User: The target is a HicB family protein from Tannerella: MTQIEIILERSKDFWWAYSTNVEGINGGGETEEAARREVLQCIELQKELGNLSAHETYKPVFHYAAVELCAY

The starting antibody Fv, with heavy (H:) and light (L:) chains each numbered sequentially, is: VH: QITLKESGPTLVKPTQTLTLTCTFSGFSLSDGRILLSWIRQPPGKALEWLALIQGGGFILNNPSLKSRLTVTKDTSKNQVVLTMTNMDPVDTATYYCARGGFYSPPDYWGQGTLVTVSS VL: DIQMTQSPSSLSTSVGDRVTITCRASQGIDNELAWYQQKPGKAPKLLIYEASKLQSGVASRFSGSGSGTDFTFTISSLQPEDVATYFCQQDYSPRLTFGQGTKLEIK

In silico complex, binder last:
């Protein structure tokens, strides 16, 4: 089972999502739930296009973005 | 060095479909935090945001133009394509592609391409 | 949809003068406001982001202030090369919107 690591980030009234270990997996939406759905749809699309193996099980693992500490 | 360049027809007749290509270098759309936007400016008027694409293919469109816009990408060519249907003389504008991010406004712009819609 | 209203629409002043341009958002946008300079035939150039932060490589005579709905852009001492149109832009929403611009000329 291959894990796909996904960061969820809120920017004011919008949510962004992107994978840190699998190229081309991302999403967004006006709610966290919408951004999660877009990522899942993106994974399925990549399997249909042959960029991810149709025979492998992929487990999305979601994380919230940490607060960045500049100069520390 | 980050560059973007718009290309496509400069003259389009009313009702035709416009297809513009943004070719970029110095970054990759594989970085999911990058946002590439299409923005237009009618002569003497304000800039108008049209759409953006996130590196993995997520797209957000201007709601007032949603039914007319399609954005696609070709990652092997570092290209993003804007398609806009049913062109009208009011769509005459300079069209730009521009790069920004989640926390940054567009800071890298192409030179723009003027598209005139006329009989 | 967040509307950006800019004033004045045009301004004619002398080299060395202080220039002030204002921008108002139709709703609160915190500090998520940028200022651009656009010269004829050129793409916009980012000057100020997050209302008051100077973009790298931009002259220190340019500054910005404000938060919420009311924002101000200032050129402390106008130079000949500053003849351009200036726009505000909100990025509080990913659906960007722009002010209509202020055309700045030298008398």
């Amino acid at each position: 089972m291959t894990q796909i690591e996904i960061i969820l980030e809120r920017s004011k009234d919008f949510w962004w999502a992107y994978s840190t270990n699998v190229e081309g997996i991302n999403g967004g939406g006006e709610t966290e739930e919408a951004a999660r759905r877009e990522v899942l749809q993106c994974i399925e699309l990549q399997k249909e296009l042959g960029n991810l193996s149709a025979h492998e099980t992929y487990k999305p693992v979601f994380h919230y973005a940490a607060v960045e500490l500049c100069a520390y | 060095q980050i560059t973007l360049k718009e290309s496509g027809p400069t003259l389009v007749k009313p009702t035709q479909t416009l297809t513009l290509t943004c070719t970029f270098s110095g970054f990759s759309l594989s970085d999911g935090r990058i946002l590439l936007s299409w923005i237009r400016q009618p002569p003497g008027k304000a800039l108008e945001w049209l759409a953006l694409i996130q590196g993995g293919g997520f797209i957000l469109n201007n709601p007032s133009l949603k039914s007319r816009l399609t954005v696609t990408k070709d990652t092997s060519k570092n290209q993003v394509v804007l398609t806009m249907t049913n062109m009208d003389p009011v769509d005459t504008a300079t069209y730009y592609c521009a790069r920004g991010g989640f926390y940054s406004p567009p800071d890298y712009w192409g030179q723009g391409t003027l598209v005139t819609v006329s009989s | 949809d967040i509307q950006m209203t800019q004033s004045p629409s045009s301004l004619s002043t002398s080299v060395g003068d202080r220039v002030t341009i204002t921008c108002r958002a139709s709703q609160g946008i915190d500090n998520e406001l940028a200022w651009y300079q656009q010269k004829p035939g050129k793409a916009p150039k980012l000057l100020i982001y997050e209302a008051s932060k100077l973009q790298s490589g931009v002259a220190s005579r340019f500054s910005g202030s404000g938060s919420g709905t009311d924002f101000t852009f200032t050129i402390s001492s106008l130079q000949p090369e500053d003849v351009a149109t200036y726009f505000c832009q909100q990025d509080y929403s990913p659906r960007l919107t722009f002010g209509q611009g202020t055309k700045l000329e030298i008398k």

Expert: All structures and binding effects discussed here are computed predictions, not measurements.

User: Does H:S30K reduce the binder's affinity for the target?

Expert: No, predicted affinity seems steady. In CDR-H1, serine rests against target E23, and lysine keeps that contact while adding a salt bridge. The charge pair brings no evident benefit, so the starting design remains the incumbent.

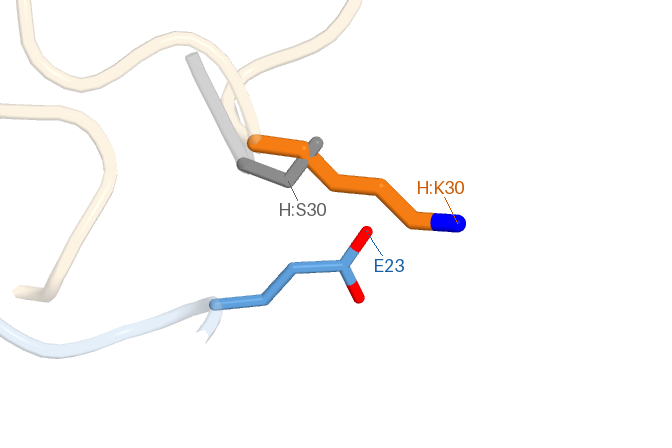
H:S30K beside target E23, with the old side chain gray, the new one orange and target residues blue. Only one of the repeated predictions is pictured each time, with dashes for its possible hydrogen bonds; the text follows the consensus of the predictions, so the two can differ.

User: Gain, loss or no change from H:R33I/H:Q54Y?

Expert: A predicted loss. In the incumbent, H:R33 lies against target Y18, while H:Q54 in CDR-H2 touches W16 and N26 and hydrogen-bonds to the A17 backbone. The variant cannot be placed reliably, so its contacts are unknown and neither replacement can be singled out.

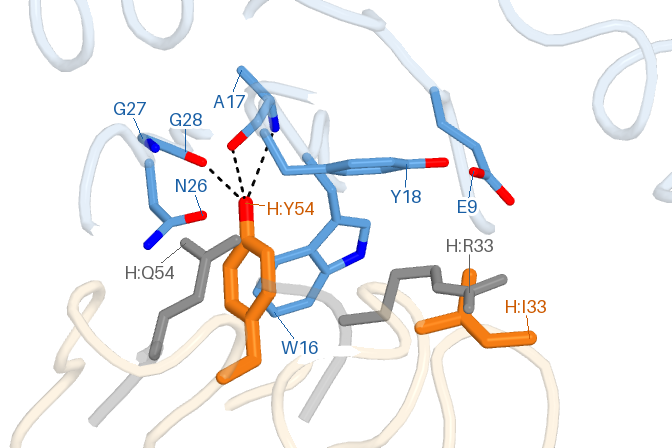
H:R33I/H:Q54Y near target W16, A17, Y18 and N26.

User: Does H:R33S/H:F58N retain, exceed or fall short of the incumbent's binding?

Expert: It falls far short in the predictions. H:F58 in CDR-H2 spans target F14, W16, G27, G28 and E38. Smaller polar residues plausibly sacrifice that packing and H:R33's contact with Y18, though no trustworthy pose confirms this.

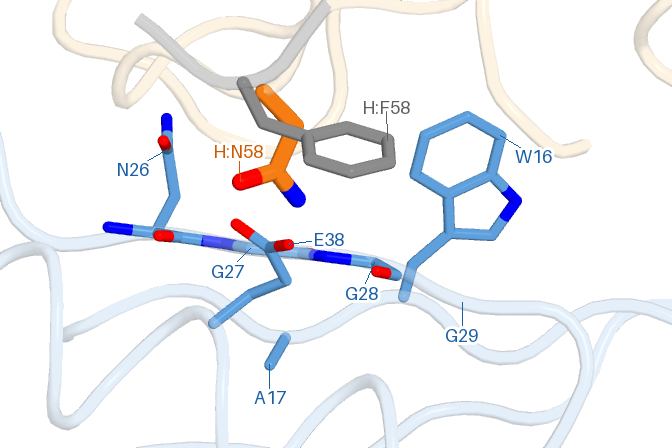
H:F58N overlaid on the earlier pose, near target W16, G27, G28 and E38.

User: Does H:G57R/H:F58L make this binder stickier?

Expert: Yes, it is predicted to be stickier and becomes the incumbent. H:G57 only grazes target N26, whereas arginine forms a salt bridge with helical E38 and touches C42. H:L58 holds no stable contact, H:I59 picks up F14, and H:G56 loses its backbone hydrogen bond to N26. Either replacement could be responsible for the gain.

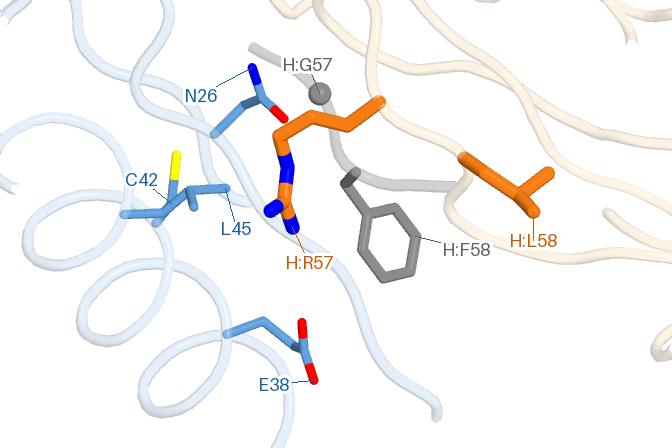
H:G57R/H:F58L near target N26, E38 and C42, with the old binder overlaid on the new pose.

User: If the H:L60T variant were made, would it lose grip?

Expert: Yes, its grip is expected to loosen. This CDR-H2 leucine sits against target F14, while threonine makes no lasting contact. The shorter, more polar side chain probably leaves the aromatic ring less covered.

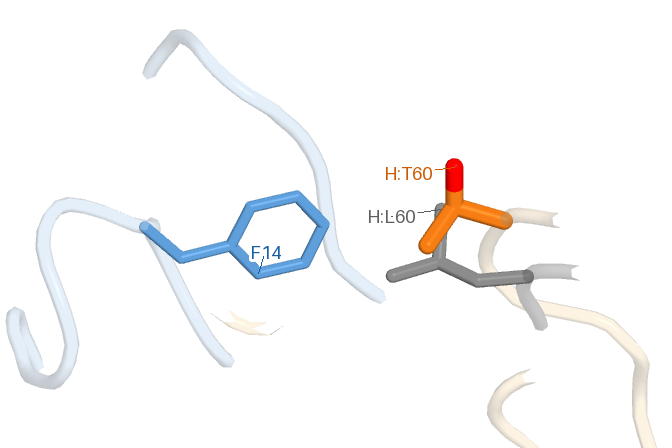
H:L60T beside target F14.

User: Does H:S30H compromise recognition of the target?

Expert: No, modelled recognition is essentially unaffected, and the incumbent stays. Histidine touches target E23 just as serine does. Together with the lysine result, this suggests a tolerant position.

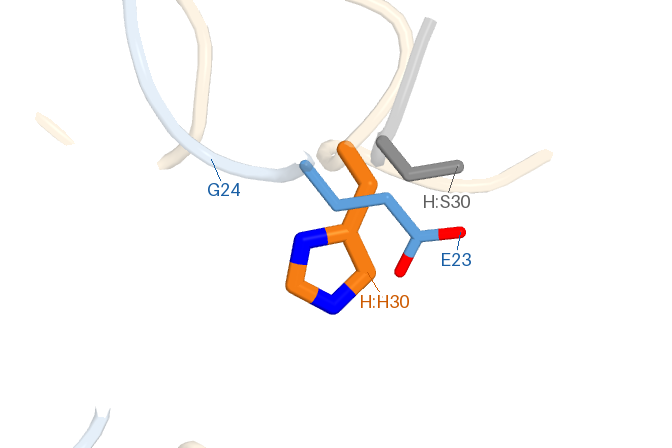
H:S30H near target E23 and G24.

User: Does H:Q54W/H:R57G reduce affinity?

Expert: Yes, predicted affinity drops sharply, with no dependable pose. The variant removes both the arginine that pairs with target E38 and the glutamine that bonds to A17. Tyrosine at H:54 also appears in a losing pair, so large rings may crowd this site beside W16, although neither variant isolates that effect.

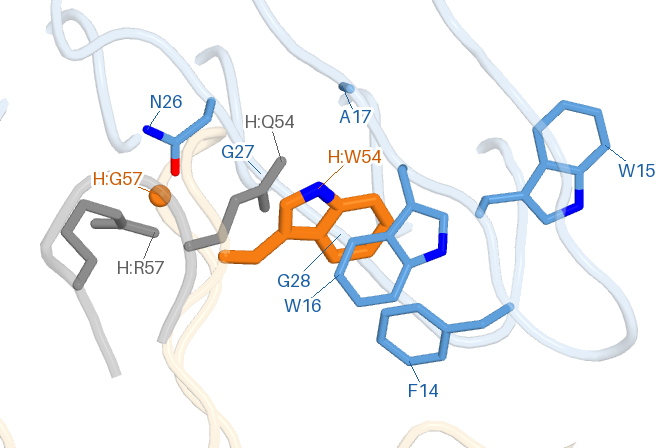
H:Q54W/H:R57G overlaid on the earlier pose, near target W16, A17 and N26.

User: Gain, loss or no change from H:G55N/L:S93R?

Expert: A computed loss. Asparagine settles against target N26, which glycine only brushes, and the previously unengaged L:93 in CDR-L3 gains a salt bridge and hydrogen bond with D13. H:R57 bonds to N26, and H:K73 pairs with E23. However, H:R57 loses its E38 bridge, and H:I59 and H:L60 leave F14. The new polar contacts apparently fail to compensate.

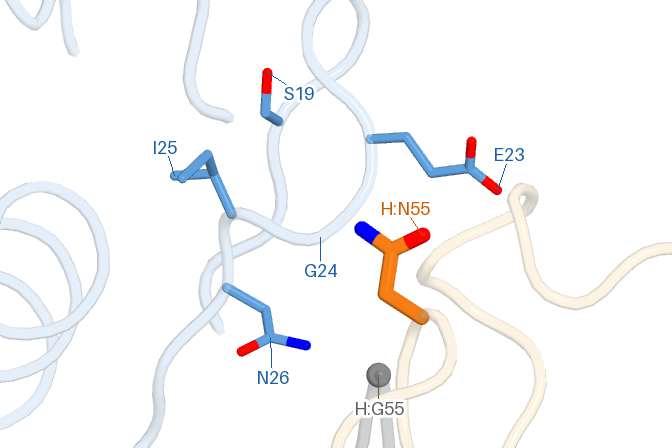
H:G55N near target E23, G24 and N26.

User: Does H:R57S/H:Y103N retain, exceed or fall short of the incumbent's binding?

Expert: It is predicted to fall short. Serine trades arginine's contacts with target E38 and C42 for hydrogen bonds to N26. In CDR-H3, tyrosine bonds to E9 and lies against E9 and S11, whereas asparagine only bonds to S11. H:L58 gains W16 as H:I59 loses F14. Lost reach at either replaced position could explain the decline.

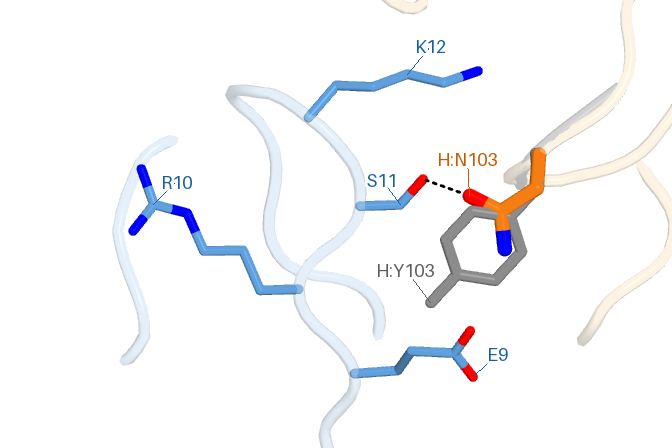
H:Y103N near target E9 and S11.

User: Does H:G32E/H:G55H make the binder stickier?

Expert: No, it is modelled as less sticky. Both glycines merely skim the target, while glutamate meets Y18 and histidine bonds to E23 and touches G24. H:R33 gains a bridge to E9, and H:R57 bonds to N26. The cost may lie in what disappears: H:Q54's bond to A17, H:S30's contact with E23 and H:I59's with F14.

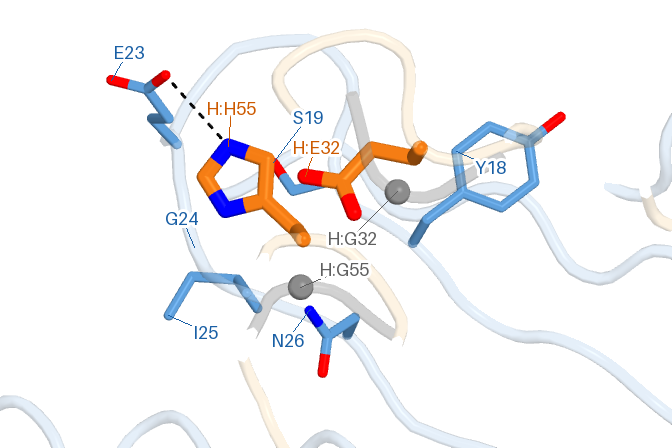
H:G32E/H:G55H near target Y18, E23, G24 and N26.

User: Would an H:G32P/H:R57G variant lose grip?

Expert: No, its predicted grip tightens greatly, making it the incumbent. Proline in CDR-H1 packs against target Y18, while H:57 gives up E38 and C42 and just grazes N26. The binder shifts: H:R33 leaves Y18 for a salt bridge with E9, H:G56 regains its N26 bond, and H:S30 and H:L52 release E23 and W16, respectively. Proline may stiffen its loop while glycine lets CDR-H2 settle, but their contributions are not separated.

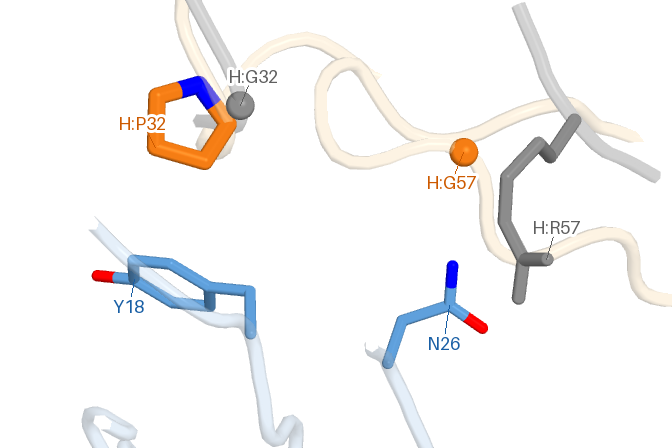
H:G32P/H:R57G near target Y18 and N26, with the old binder overlaid on the new pose.

User: Does H:L60Q/H:Y103F compromise recognition?

Expert: Yes, predicted recognition suffers badly, and the bound arrangement is uncertain. In the incumbent, H:L60 covers target F14 and W16, and H:Y103 hydrogen-bonds to E9. Glutamine brings polarity to an aromatic patch and phenylalanine lacks tyrosine's hydroxyl, so both may contribute.

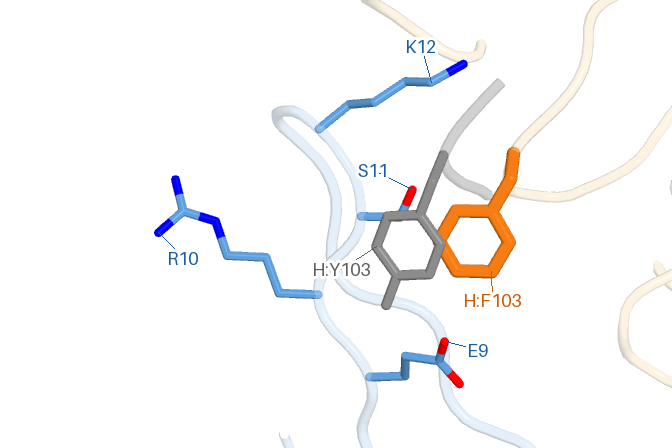
H:Y103F near target E9 and S11.

User: Does L:P94Y reduce affinity?

Expert: No, computed affinity increases, and this variant becomes the incumbent. Tyrosine in CDR-L3 keeps proline's contacts with target F14 and W16, adding packing and a backbone-to-backbone hydrogen bond with K12. Its larger surface and the backbone NH that proline lacks may both help. L:E32 loses its packing and salt bridge with K12, but H:L35 and the H:G101 backbone engage that lysine, and H:L52 returns to W16.

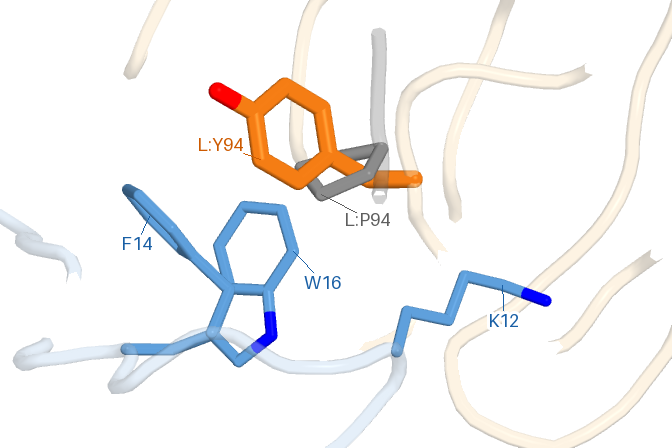
L:P94Y among target K12, F14 and W16.

User: Gain, loss or no change from H:P32I/L:D91V?

Expert: A large predicted loss. Isoleucine still touches target Y18, but valine replaces L:D91's salt bridge to K12 with a backbone hydrogen bond. The bonds from H:G56 to N26 and H:G101 to K12 vanish, and H:L58 exchanges N26 for F14. The missing charge, a less constrained CDR-H1, or both could be responsible.

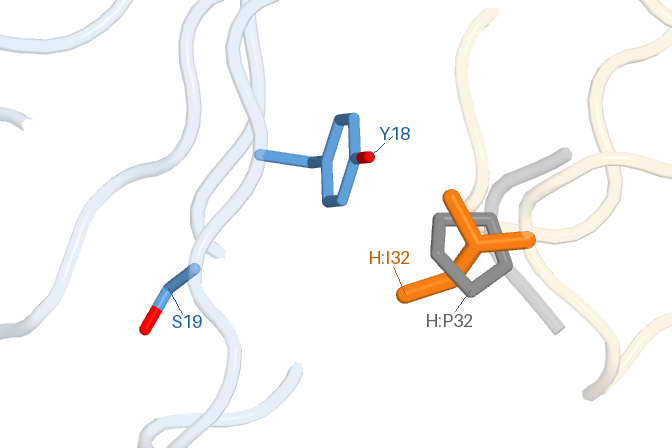
H:P32I near target Y18 and S19.

User: Does H:L60N/L:Y92H retain, exceed or fall short of the incumbent's binding?

Expert: Its modelled binding falls far short, and no reliable placement emerges. L:Y92 lies against target D13 and bonds to it backbone to backbone, which histidine may or may not preserve. Asparagine at H:60 probably suits F14 and W16 poorly, consistent with threonine's result.

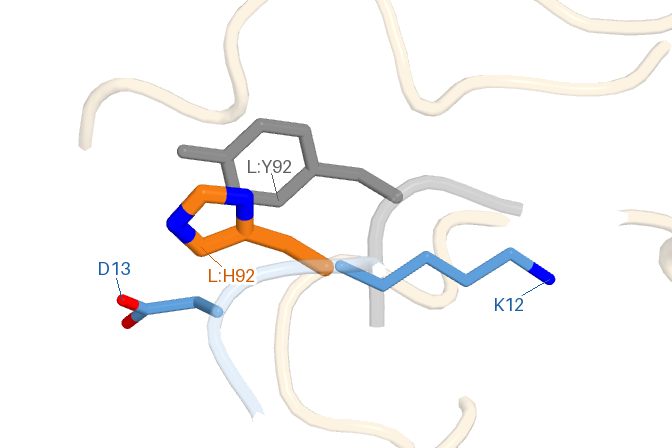
L:Y92H near target K12 and D13.

User: Does H:F102R make the binder stickier?

Expert: No, it is predicted to be far less sticky. This CDR-H3 phenylalanine nestles among target E9, S11, W16 and Y18. Arginine reaches the same residues, with a salt bridge to E9 and hydrogen bonds to S11 and Y18, yet the binder moves and H:L58 loses its packing against N26. The site likely prefers an aromatic ring to a charge that must shed water.

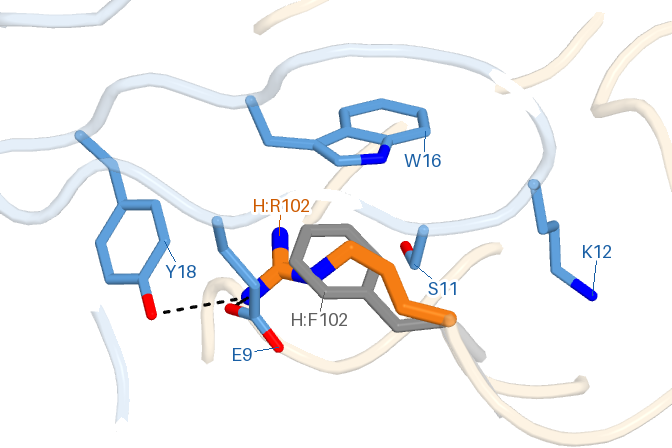
H:F102R among target E9, S11, W16 and Y18.

User: Would an H:L60W variant lose grip?

Expert: Yes, its grip is expected to loosen greatly. Leucine touches target F14 and W16, but tryptophan keeps only F14. H:L35 also loses its packing on W16, and H:L58 on N26. The bulky ring probably disturbs its neighbours, suggesting that size matters here alongside hydrophobicity.

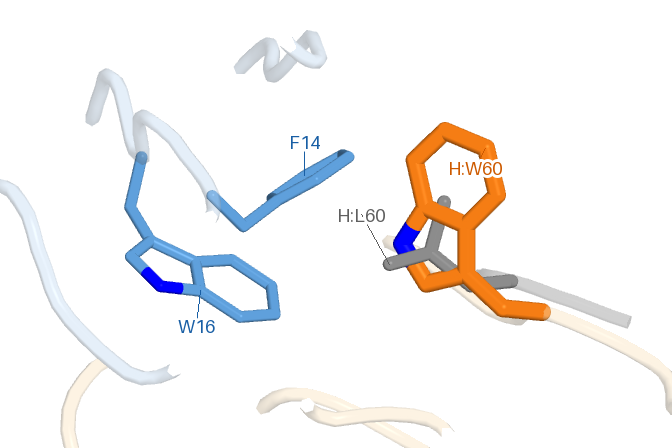
H:L60W beside target F14 and W16.

User: Which design is best overall?

Expert: The variant carrying H:G32P/H:F58L/L:P94Y, with H:57 back at its starting glycine. It is predicted to bind far better than the start, through a confidently modelled interface.

Its sequence is: VH: QITLKESGPTLVKPTQTLTLTCTFSGFSLSDPRILLSWIRQPPGKALEWLALIQGGGLILNNPSLKSRLTVTKDTSKNQVVLTMTNMDPVDTATYYCARGGFYSPPDYWGQGTLVTVSS VL: DIQMTQSPSSLSTSVGDRVTITCRASQGIDNELAWYQQKPGKAPKLLIYEASKLQSGVASRFSGSGSGTDFTFTISSLQPEDVATYFCQQDYSYRLTFGQGTKLEIK

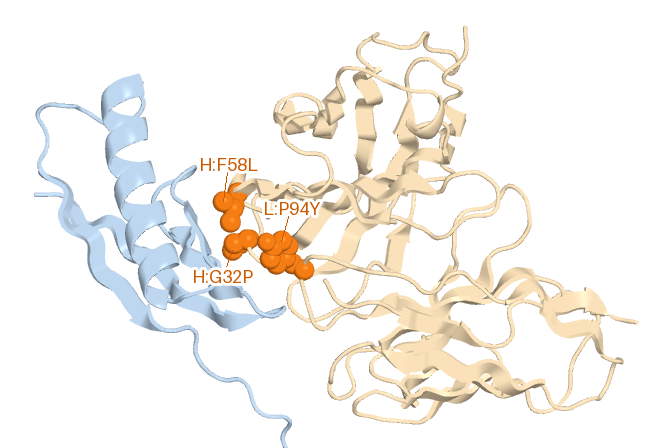
The whole final complex, with the target pale blue, the binder pale orange and side chains differing from the start as orange spheres.

User: What does this target want from a binder?

Expert: The predictions favor close-fitting, largely nonpolar cover over the target's strand residues F14, W16 and Y18. Single replacements give the clearest support, for phenylalanine at H:102, a medium-sized leucine at H:60 and tyrosine at L:94. H:P32, H:L35, H:L52, H:Q54 and H:L58 complete that cover, though their individual worth is less certain.

Around this patch, the favored design pairs target E9 with positive H:R33 and hydrogen-bonding H:Y103, and target K12 with negative L:D91. Backbone hydrogen bonds link H:G56 and H:L58 to N26, L:Y92 to D13, and H:G101, H:S104 and L:Y94 to K12.

The predictions argue against polar or oversized residues at H:60 and arginine at H:102. More tentatively, since the evidence comes from paired replacements, they disfavor large rings at H:54 and replacing glycine at H:55. Extra salt bridges and hydrogen bonds appear to be a poor trade when they disturb packing on the target's aromatic patch.